# Substitutions in a nanobody against a saurian pyrin domain-containing protein

The target, a pyrin domain-containing protein from Sauria (possibly a single domain of it): MEKTITDSLVSTLENLRENELKKFKLKLHEFPVKKGYDNIPRGTLEKADVVDLSLLLLNFYTRDYAVQVTAEVLRTINCRDEAERLLGHCRKGTNHTF

The starting binder, a nanobody: QVQLQESGGGLVQPGGSLRLSCAASGFTFSGDYLYWVRQAPEKGLEWVSTIIGKRGNTYYKDSVKGRFTVSRDNAKNTLYLQMNSLKPEDAAQYYCAKFDPDGDDDGPGPFGFDYRGQGTQVTVSS

Modelled complex:
Amino acid sequence: MEKTITDSLVSTLENLRENELKKFKLKLHEFPVKKGYDNIPRGTLEKADVVDLSLLLLNFYTRDYAVQVTAEVLRTINCRDEAERLLGHCRKGTNHTF
Amino acid sequence: QVQLQESGGGLVQPGGSLRLSCAASGFTFSGDYLYWVRQAPEKGLEWVSTIIGKRGNTYYKDSVKGRFTVSRDNAKNTLYLQMNSLKPEDAAQYYCAKFDPDGDDDGPGPFGFDYRGQGTQVTVSS
Repeated sequence: MEKTITDSLVSTLENLRENELKKFKLKLHEFPVKKGYDNIPRGTLEKADVVDLSLLLLNFYTRDYAVQVTAEVLRTINCRDEAERLLGHCRKGTNHTF
Repeated sequence: QVQLQESGGGLVQPGGSLRLSCAASGFTFSGDYLYWVRQAPEKGLEWVSTIIGKRGNTYYKDSVKGRFTVSRDNAKNTLYLQMNSLKPEDAAQYYCAKFDPDGDDDGPGPFGFDYRGQGTQVTVSS
């Protein structure tokens, strides 16, 4: 079954333990986003369930950057394996033919 | 074709109220995520409020929480923003926006929404 970017974010964040998800939301609010983007408000993140959080990420940061931000925050909270699996699932295939 | 049309802006005194409407066509409100954003002169877009999912969970920027209420009427295909206790800092062009989580394209700009209306101006006189 082919996953969308939304499905990949939901499945990744859904597997976090409750205190890992709290750390994720805290570090996401603090994350130094690229120029032209805003951090998601703390109160908004605290209310969001995993599906809401995934869609907020996609809305605030667009599809490619949302994945990058999610992976970097996961690394920051010592969820490196989860970050690398997310990046692997969302990575587009390389062109091999001409 | 998806279209969004904002209305209900105007001039109010500080402490006043306005109700913004966003009439939608080309899709039916269901699991879509609907947003209010605003832009003051010489500033970027600022997120104001979101209503998400079939249950209609609502989220607000901290500075408007308790003063603004987002709602939708699925029968009329219309999104609303009730703005109470308006302050001069609320003056801006207000837009409604739609995000399709299963869309094929990257969303435009920093909020990733696929469609945005033309906006409606809110002015708060001192």

The site is mostly helical. Binder Trp47 in the framework and Ile52 and Tyr59 in CDR2 together cover target Pro41, Thr44, Lys47, Ala48, Asp52 and Phe60. CDR1 meets target Leu55 and Asn59, while CDR3 runs across target Leu55, Leu58, Asn59 and Phe60 and reaches Thr6 and Arg63. Numbering is sequential along each chain and follows no antibody scheme.

All structures and effects on binding described here come from computed models of the complex, not from measurement. Each design is built from, and compared with, the best one so far, called the incumbent.

Design 1. Four binder substitutions, Tyr35 to Asn, Ile52 to His, Phe99 to Trp and Pro110 to Leu, are together predicted to destabilize the complex. In the incumbent, the first three positions rest against target Asn59, Asp52 and Leu58 respectively, and the proline grazes target Gly36, Tyr37, Phe60 and Tyr61. With all three CDRs altered, the binder cannot be placed reliably, and no single substitution can be blamed.

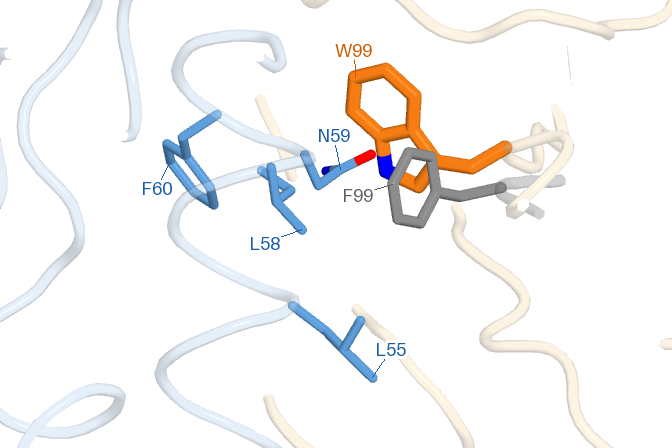
Phe99 to Trp overlaid on the incumbent's pose, with the old side chain gray, the new one orange, and target Leu55, Leu58, Asn59 and Phe60 blue. Only one of the repeated predictions is pictured each time, with dashes for its possible hydrogen bonds; the text goes by what most predictions agree on, which may be fewer bonds.

Design 2. Changing Gly107 to Glu in CDR3 is predicted to destabilize the complex. The glycine only brushes target Arg63. A carboxylate near an arginine might seem attractive, but the model yields no dependable arrangement in which to look for a salt bridge, so the contacts leave this result unexplained.

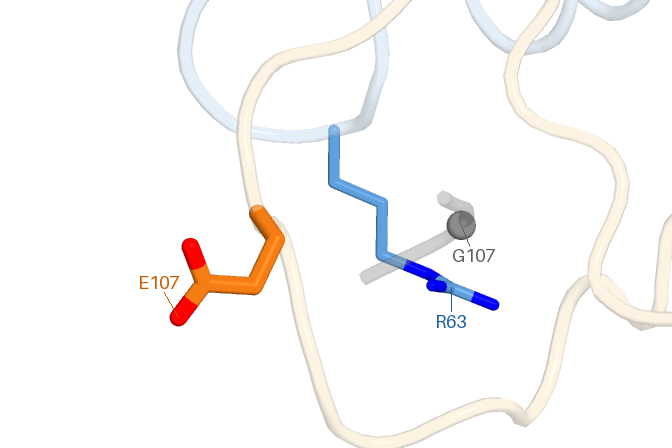
Gly107 to Glu overlaid on the incumbent's pose, beside target Arg63.

Design 3. Phe111 to Val, also in CDR3, lowers the predicted stability of the complex. The phenylalanine lies against target Asn59 and Phe60. Valine is still hydrophobic, but it is short and branches close to the backbone, so it probably cannot cover the same surface. Its actual placement is uncertain.

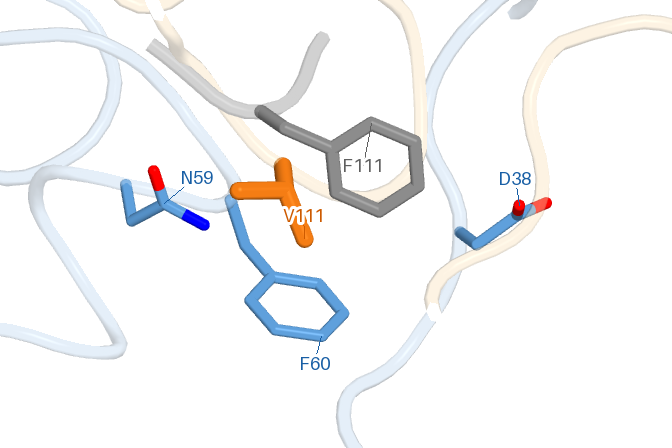
Phe111 to Val on the incumbent's pose, with target Asp38, Asn59 and Phe60.

Design 4. Combining Asp100 to Gly, Gly109 to Leu, Phe111 to Val and Phe113 to Asn is expected to destabilize the complex. Binder Asp100, Gly109 and Phe113 make only glancing contact with target Arg63, Thr62 and Asn59 respectively, and the new contacts cannot be trusted. The valine is already unfavorable alone, and its companions evidently fail to rescue it.

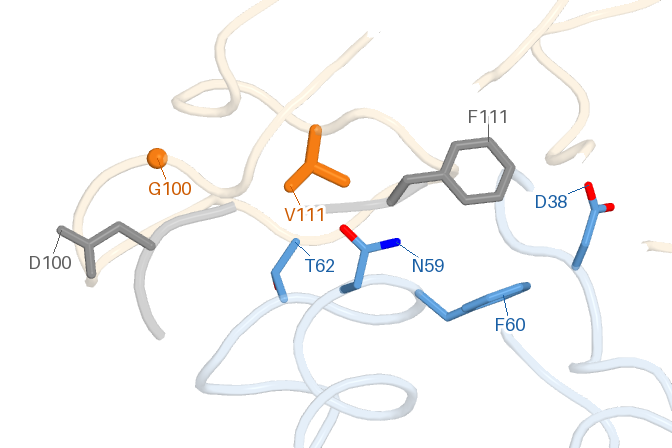
Phe111 to Val and Asp100 to Gly on the incumbent's pose, with target Asp38, Asn59, Phe60 and Thr62.

Design 5. With Pro101 to Ile, Asp106 to Leu, Gly109 to Asn and Phe113 to Val, the prediction is a destabilized complex. Binder Pro101 sits on target Leu55 and hydrogen-bonds through its backbone to target Thr6. Removing binder Asp106 should ease repulsion from target Asp64, but any benefit may be outweighed by other effects, such as losing the proline's rigidity. No reliable structure emerges to settle this.

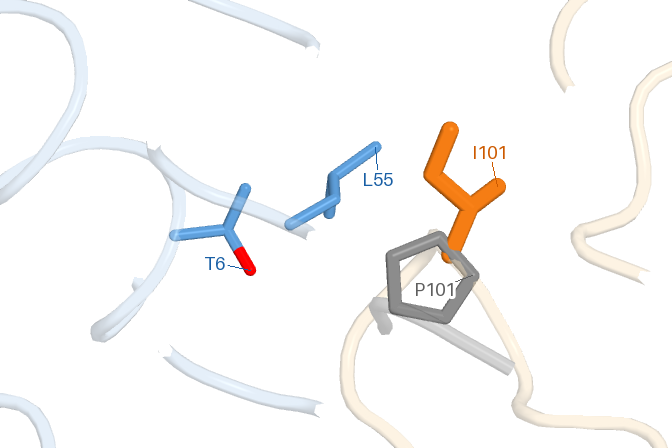
Pro101 to Ile superposed on the incumbent, near target Thr6 and Leu55.

Design 6. On its own, Phe113 to Asn is predicted to destabilize the complex. The ring hardly reaches target Asn59, yet without it the binder's position becomes uncertain. Direct contact explains little here; the ring may instead help to shape this version of CDR3.

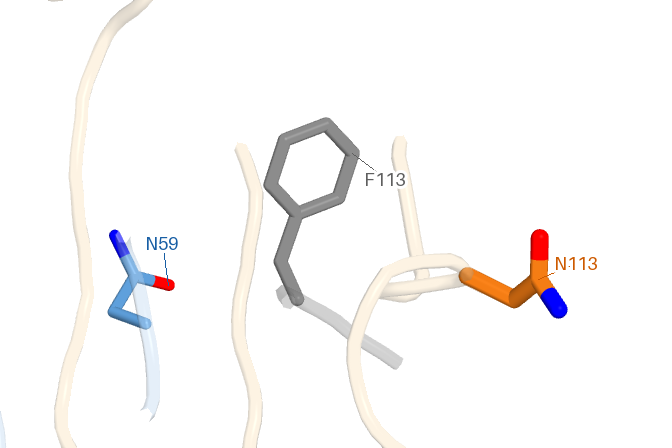
Phe113 to Asn superposed on the incumbent, near target Asn59.

Design 7. Changing Gly112 to Leu in CDR3 is predicted to stabilize the complex. The glycine's backbone hydrogen-bonds to the backbone of target Asn59. Leucine keeps that bond, adds another from its backbone to the same residue, and leans against target Arg63. Arginine has a hydrocarbon stem beneath its charged tip, which plausibly suits a nonpolar neighbor. This design becomes the incumbent.

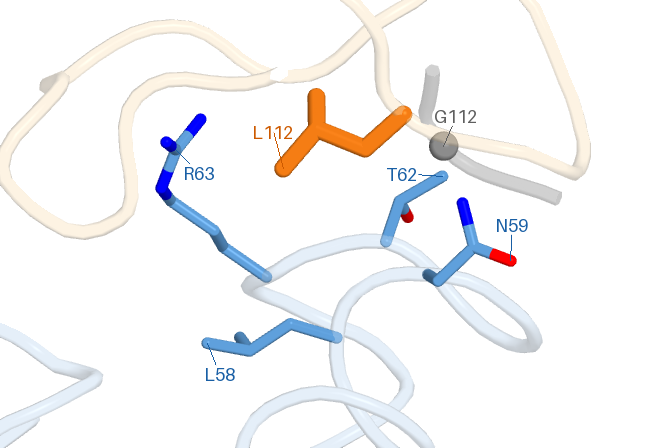
Gly112 to Leu among target Leu58, Asn59, Thr62 and Arg63.

Design 8. Asp102 to His, Asp104 to Tyr, Asp106 to Arg and Phe111 to Gln together bring a large predicted destabilization. In the new incumbent, binder Asp102 touches target Thr4, and binder Asp106 hydrogen-bonds to target Thr62 and the backbone of Arg63 and Asp64. Arginine would complement the charge of target Asp64 but is unlikely to reproduce those bonds. The binder also loses the Phe111 ring beside target Asn59. These possible causes cannot be separated, and the new geometry is doubtful.

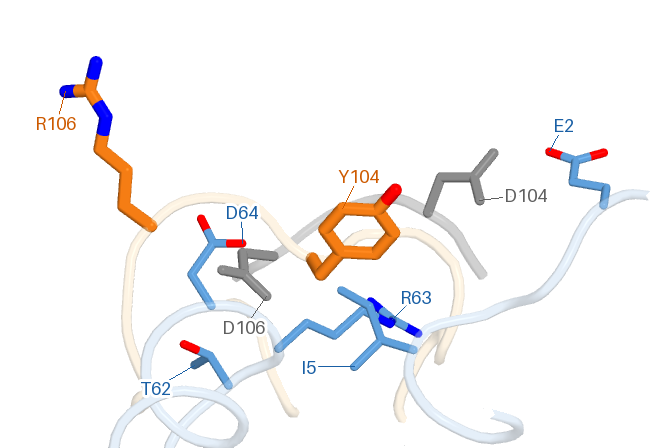
Asp106 to Arg and Asp104 to Tyr on the incumbent's pose, with target Glu2, Ile5, Thr62, Arg63 and Asp64.

Design 9. Gly107 to Glu, now alongside binder Leu112, is predicted to destabilize the complex strongly. Here the glycine skims target Thr62, and the variant has no trustworthy placement. So little contact is at stake that the cause may lie in how this particular loop accommodates a larger, charged residue.

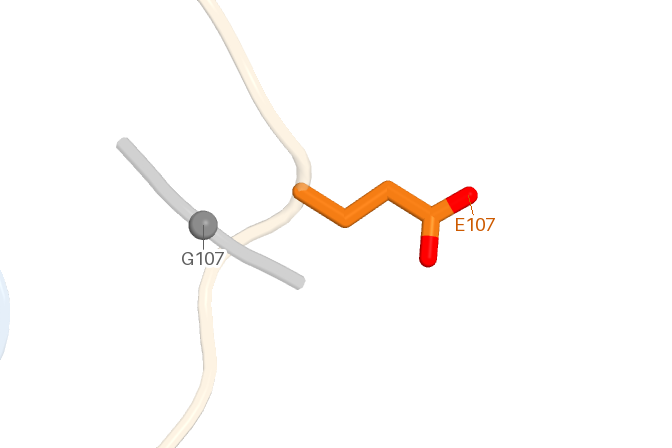
Gly107 to Glu on the incumbent's pose, with no target residue near enough to draw.

Design 10. In CDR2, Ile52 to Gln sharply reduces the computed stability of the complex. The isoleucine rests against target Asp52. Glutamine could in principle hydrogen-bond to that carboxylate, but no convincing binding mode appears. A compact hydrophobic shape may matter more here than polar complementarity.

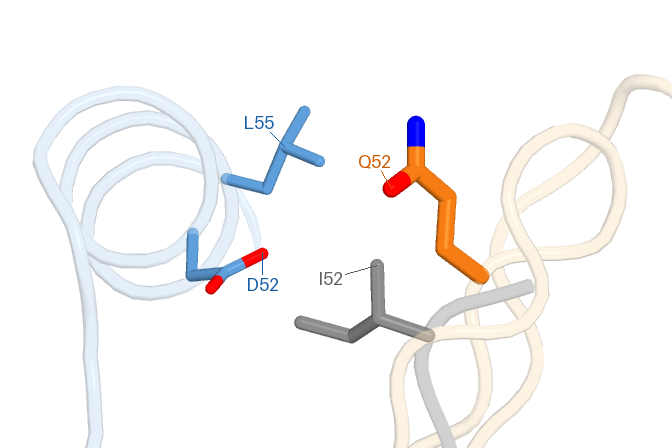
Binder Ile52 to Gln, with target Asp52 and Leu55.

Design 11. Phe111 to Thr is expected to destabilize the complex greatly. The incumbent's phenylalanine both presses on target Asn59 and pairs with it backbone to backbone. Threonine's contacts cannot be assigned, but it resembles valine in size and branching, and the two results suggest that this position needs more bulk.

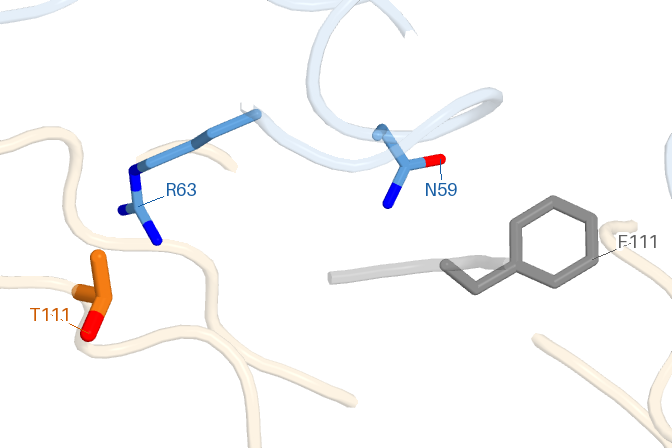
Phe111 to Thr overlaid on the incumbent's pose, with target Asn59 and Arg63.

Design 12. For Gly103 to Glu in CDR3, the prediction is strong destabilization. The glycine's backbone hydrogen-bonds to target Arg63. Glycine permits backbone angles that other residues resist, so a side chain may distort the loop despite offering a complementary charge. The variant's structure is too uncertain to confirm this.

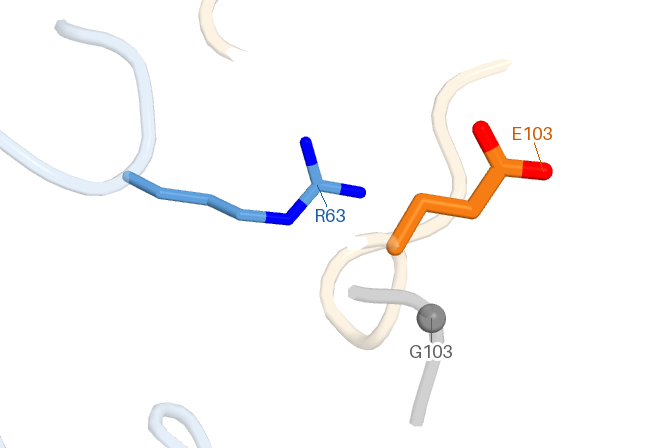
Gly103 to Glu beside target Arg63.

Design 13. In CDR1, Tyr35 to Leu is predicted to stabilize the complex greatly. The tyrosine contacts and hydrogen-bonds to target Asn59, whereas leucine scarcely reaches it. Elsewhere, binder Phe99 trades contact with target Leu55 for target Asn59, and binder Pro101 gains a backbone hydrogen bond to target Arg63. The smaller side chain may let CDR3 settle more favorably, repaying the lost bond. Leu35 joins Leu112 in the incumbent.

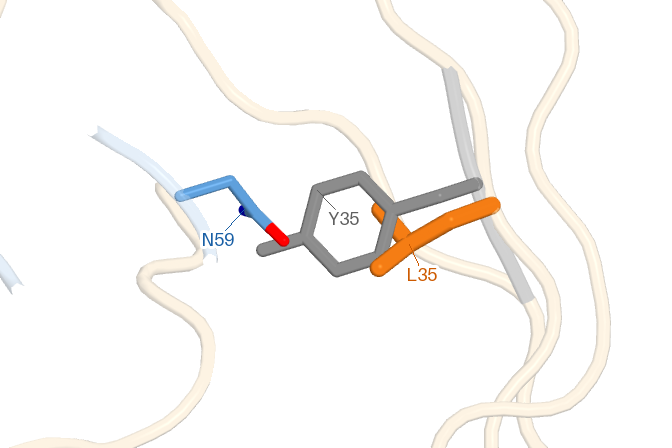
Tyr35 to Leu beside target Asn59.

Design 14. Gly107 to Glu on this background leaves predicted stability essentially unchanged. Like the glycine, the glutamate only grazes target Thr62, while binder Leu112 loses its contact with target Arg63. The cost of this substitution evidently depends on the rest of the binder. It is not carried forward here.

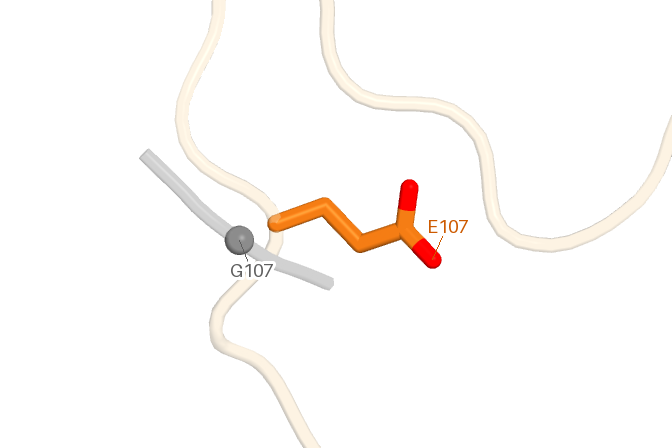
Gly107 to Glu, with no target residue near enough to draw.

Design 15. Changing Pro101 to His is predicted to destabilize the complex severely. The proline lies on target Leu55, with its backbone bonded to target Arg63. Histidine is larger, more polar and less constraining, and its placement is unresolved. As with the isoleucine in design 5, losing the proline's fit or rigidity is a plausible explanation.

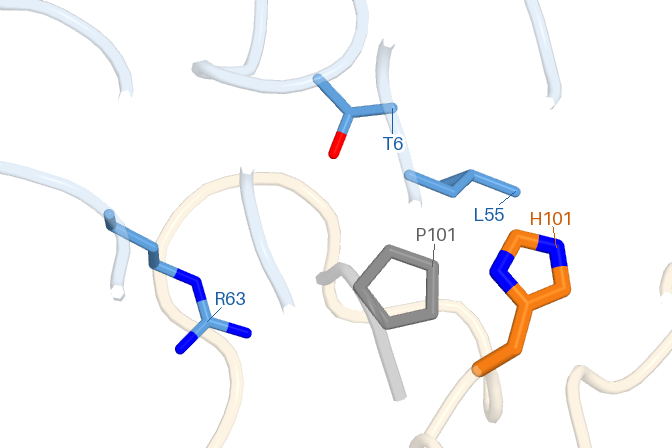
Pro101 to His superposed on the incumbent, with target Thr6, Leu55 and Arg63.

Design 16. Tyr33 to Leu in CDR1 destabilizes the modelled complex. The tyrosine spans target Leu55, Leu56 and Asn59 and hydrogen-bonds to the last. Leucine still touches target Leu55 and Asn59 but loses both Leu56 and the hydrogen bond. Unlike binder position 35, this one appears to make good use of tyrosine's reach and hydroxyl.

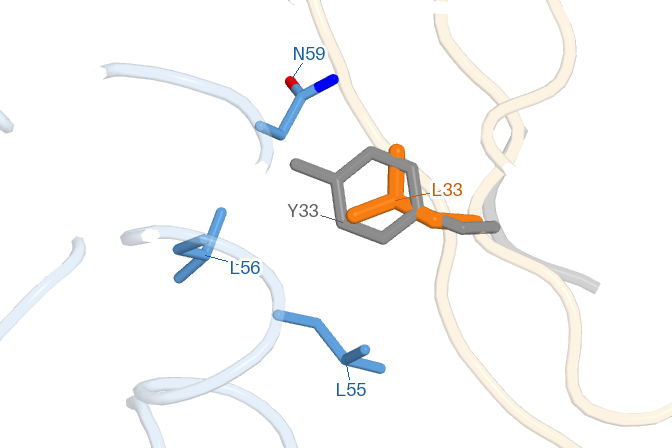
Tyr33 to Leu against target Leu55, Leu56 and Asn59.

Design 17. Together, Gly31 to Asn, Tyr33 to Leu, Asp106 to Gly and Phe111 to Tyr are predicted to destabilize the complex strongly. Binder positions 31 and 106 have no persistent target contact before or after. Binder Tyr111 keeps the phenylalanine's contacts with target Asn59 and Phe60 and adds a hydrogen bond to target Asp38. However, binder Leu33 repeats its earlier losses, and binder Leu112 leaves target Arg63. The penalty exceeds that of Leu33 alone, but the excess cannot be assigned to one substitution.

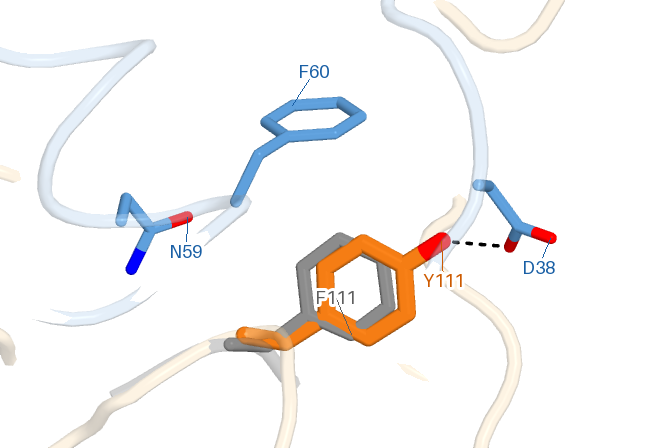
Phe111 to Tyr with target Asp38, Asn59 and Phe60.

Design 18. Together, Asp105 to Tyr, Gly107 to Glu, Phe113 to Asn and Asp114 to Gly are predicted to stabilize the complex. Binder Tyr105 lies against target Arg63, which the aspartate only brushes; aromatic rings often pair well with arginine. Binder Glu107 hydrogen-bonds to target Thr62 despite the like charge of target Asp64 nearby. Binder Asn113 bonds to the backbone of target Leu58, where the phenylalanine has no steady contact, and position 114 stays out of contact. Binder Phe111 gains packing against target Asn59, while binder Asp100 and Leu112 lose backbone bonds to target Arg63 and Asn59 respectively. Credit belongs to the set, two members of which were unfavorable alone on earlier backgrounds. All four are kept.

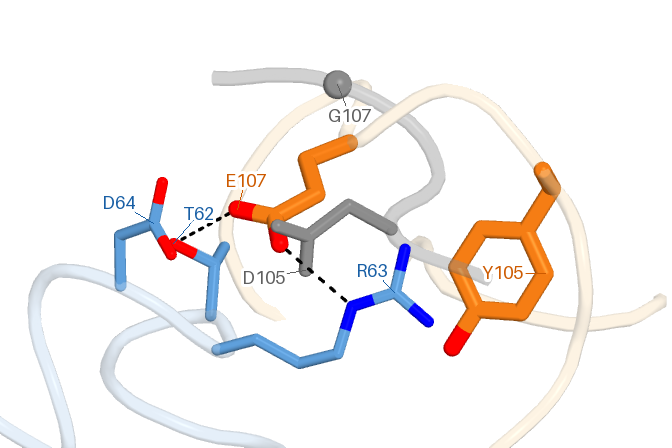
Asp105 to Tyr and Gly107 to Glu, with the earlier binder laid onto the new pose, near target Thr62, Arg63 and Asp64.

Design 18 is the best overall, with a complex predicted to be far more stable than the starting one. It carries Tyr35 to Leu, Asp105 to Tyr, Gly107 to Glu, Gly112 to Leu, Phe113 to Asn and Asp114 to Gly.

Its sequence: QVQLQESGGGLVQPGGSLRLSCAASGFTFSGDYLLWVRQAPEKGLEWVSTIIGKRGNTYYKDSVKGRFTVSRDNAKNTLYLQMNSLKPEDAAQYYCAKFDPDGDYDEPGPFLNGYRGQGTQVTVSS

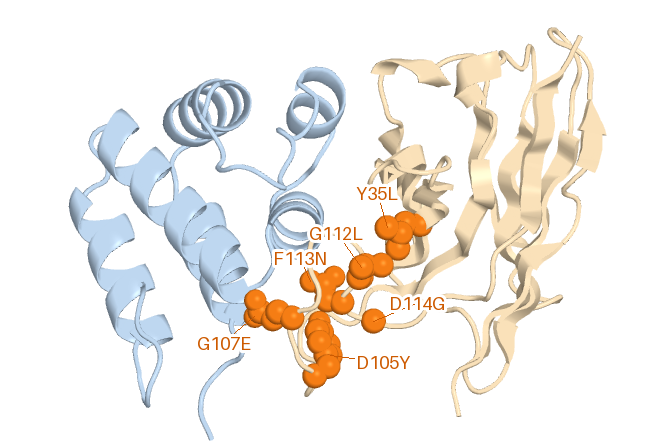
The whole final complex, with the target pale blue, the binder pale orange and side chains that differ from the start as orange spheres.

The predictions favor a binder that covers target Leu55, Leu56, Leu58, Asn59 and Phe60 with rings: Tyr33, Phe99, Pro101 and Phe111. Beside these, binder position 35 does better with leucine than with tyrosine. At target Asp52, hydrophobic binder Ile52 is preferred to glutamine, while binder Asn57 and Tyr59 supply hydrogen bonds. Those two, like binder Trp47 and Thr58, contact the target in the final model but were never varied.

Around target Thr62 and Arg63, the predictions favor keeping binder Gly103 and installing Leu112, then adding aromatic Tyr105, hydrogen-bonding Glu107 and Asn113, and Gly114 as a group on the Leu35 background. They argue against small branched residues at binder position 111, shortening Tyr33, replacing Pro101, and adding a lone glutamate simply because target Arg63 is close.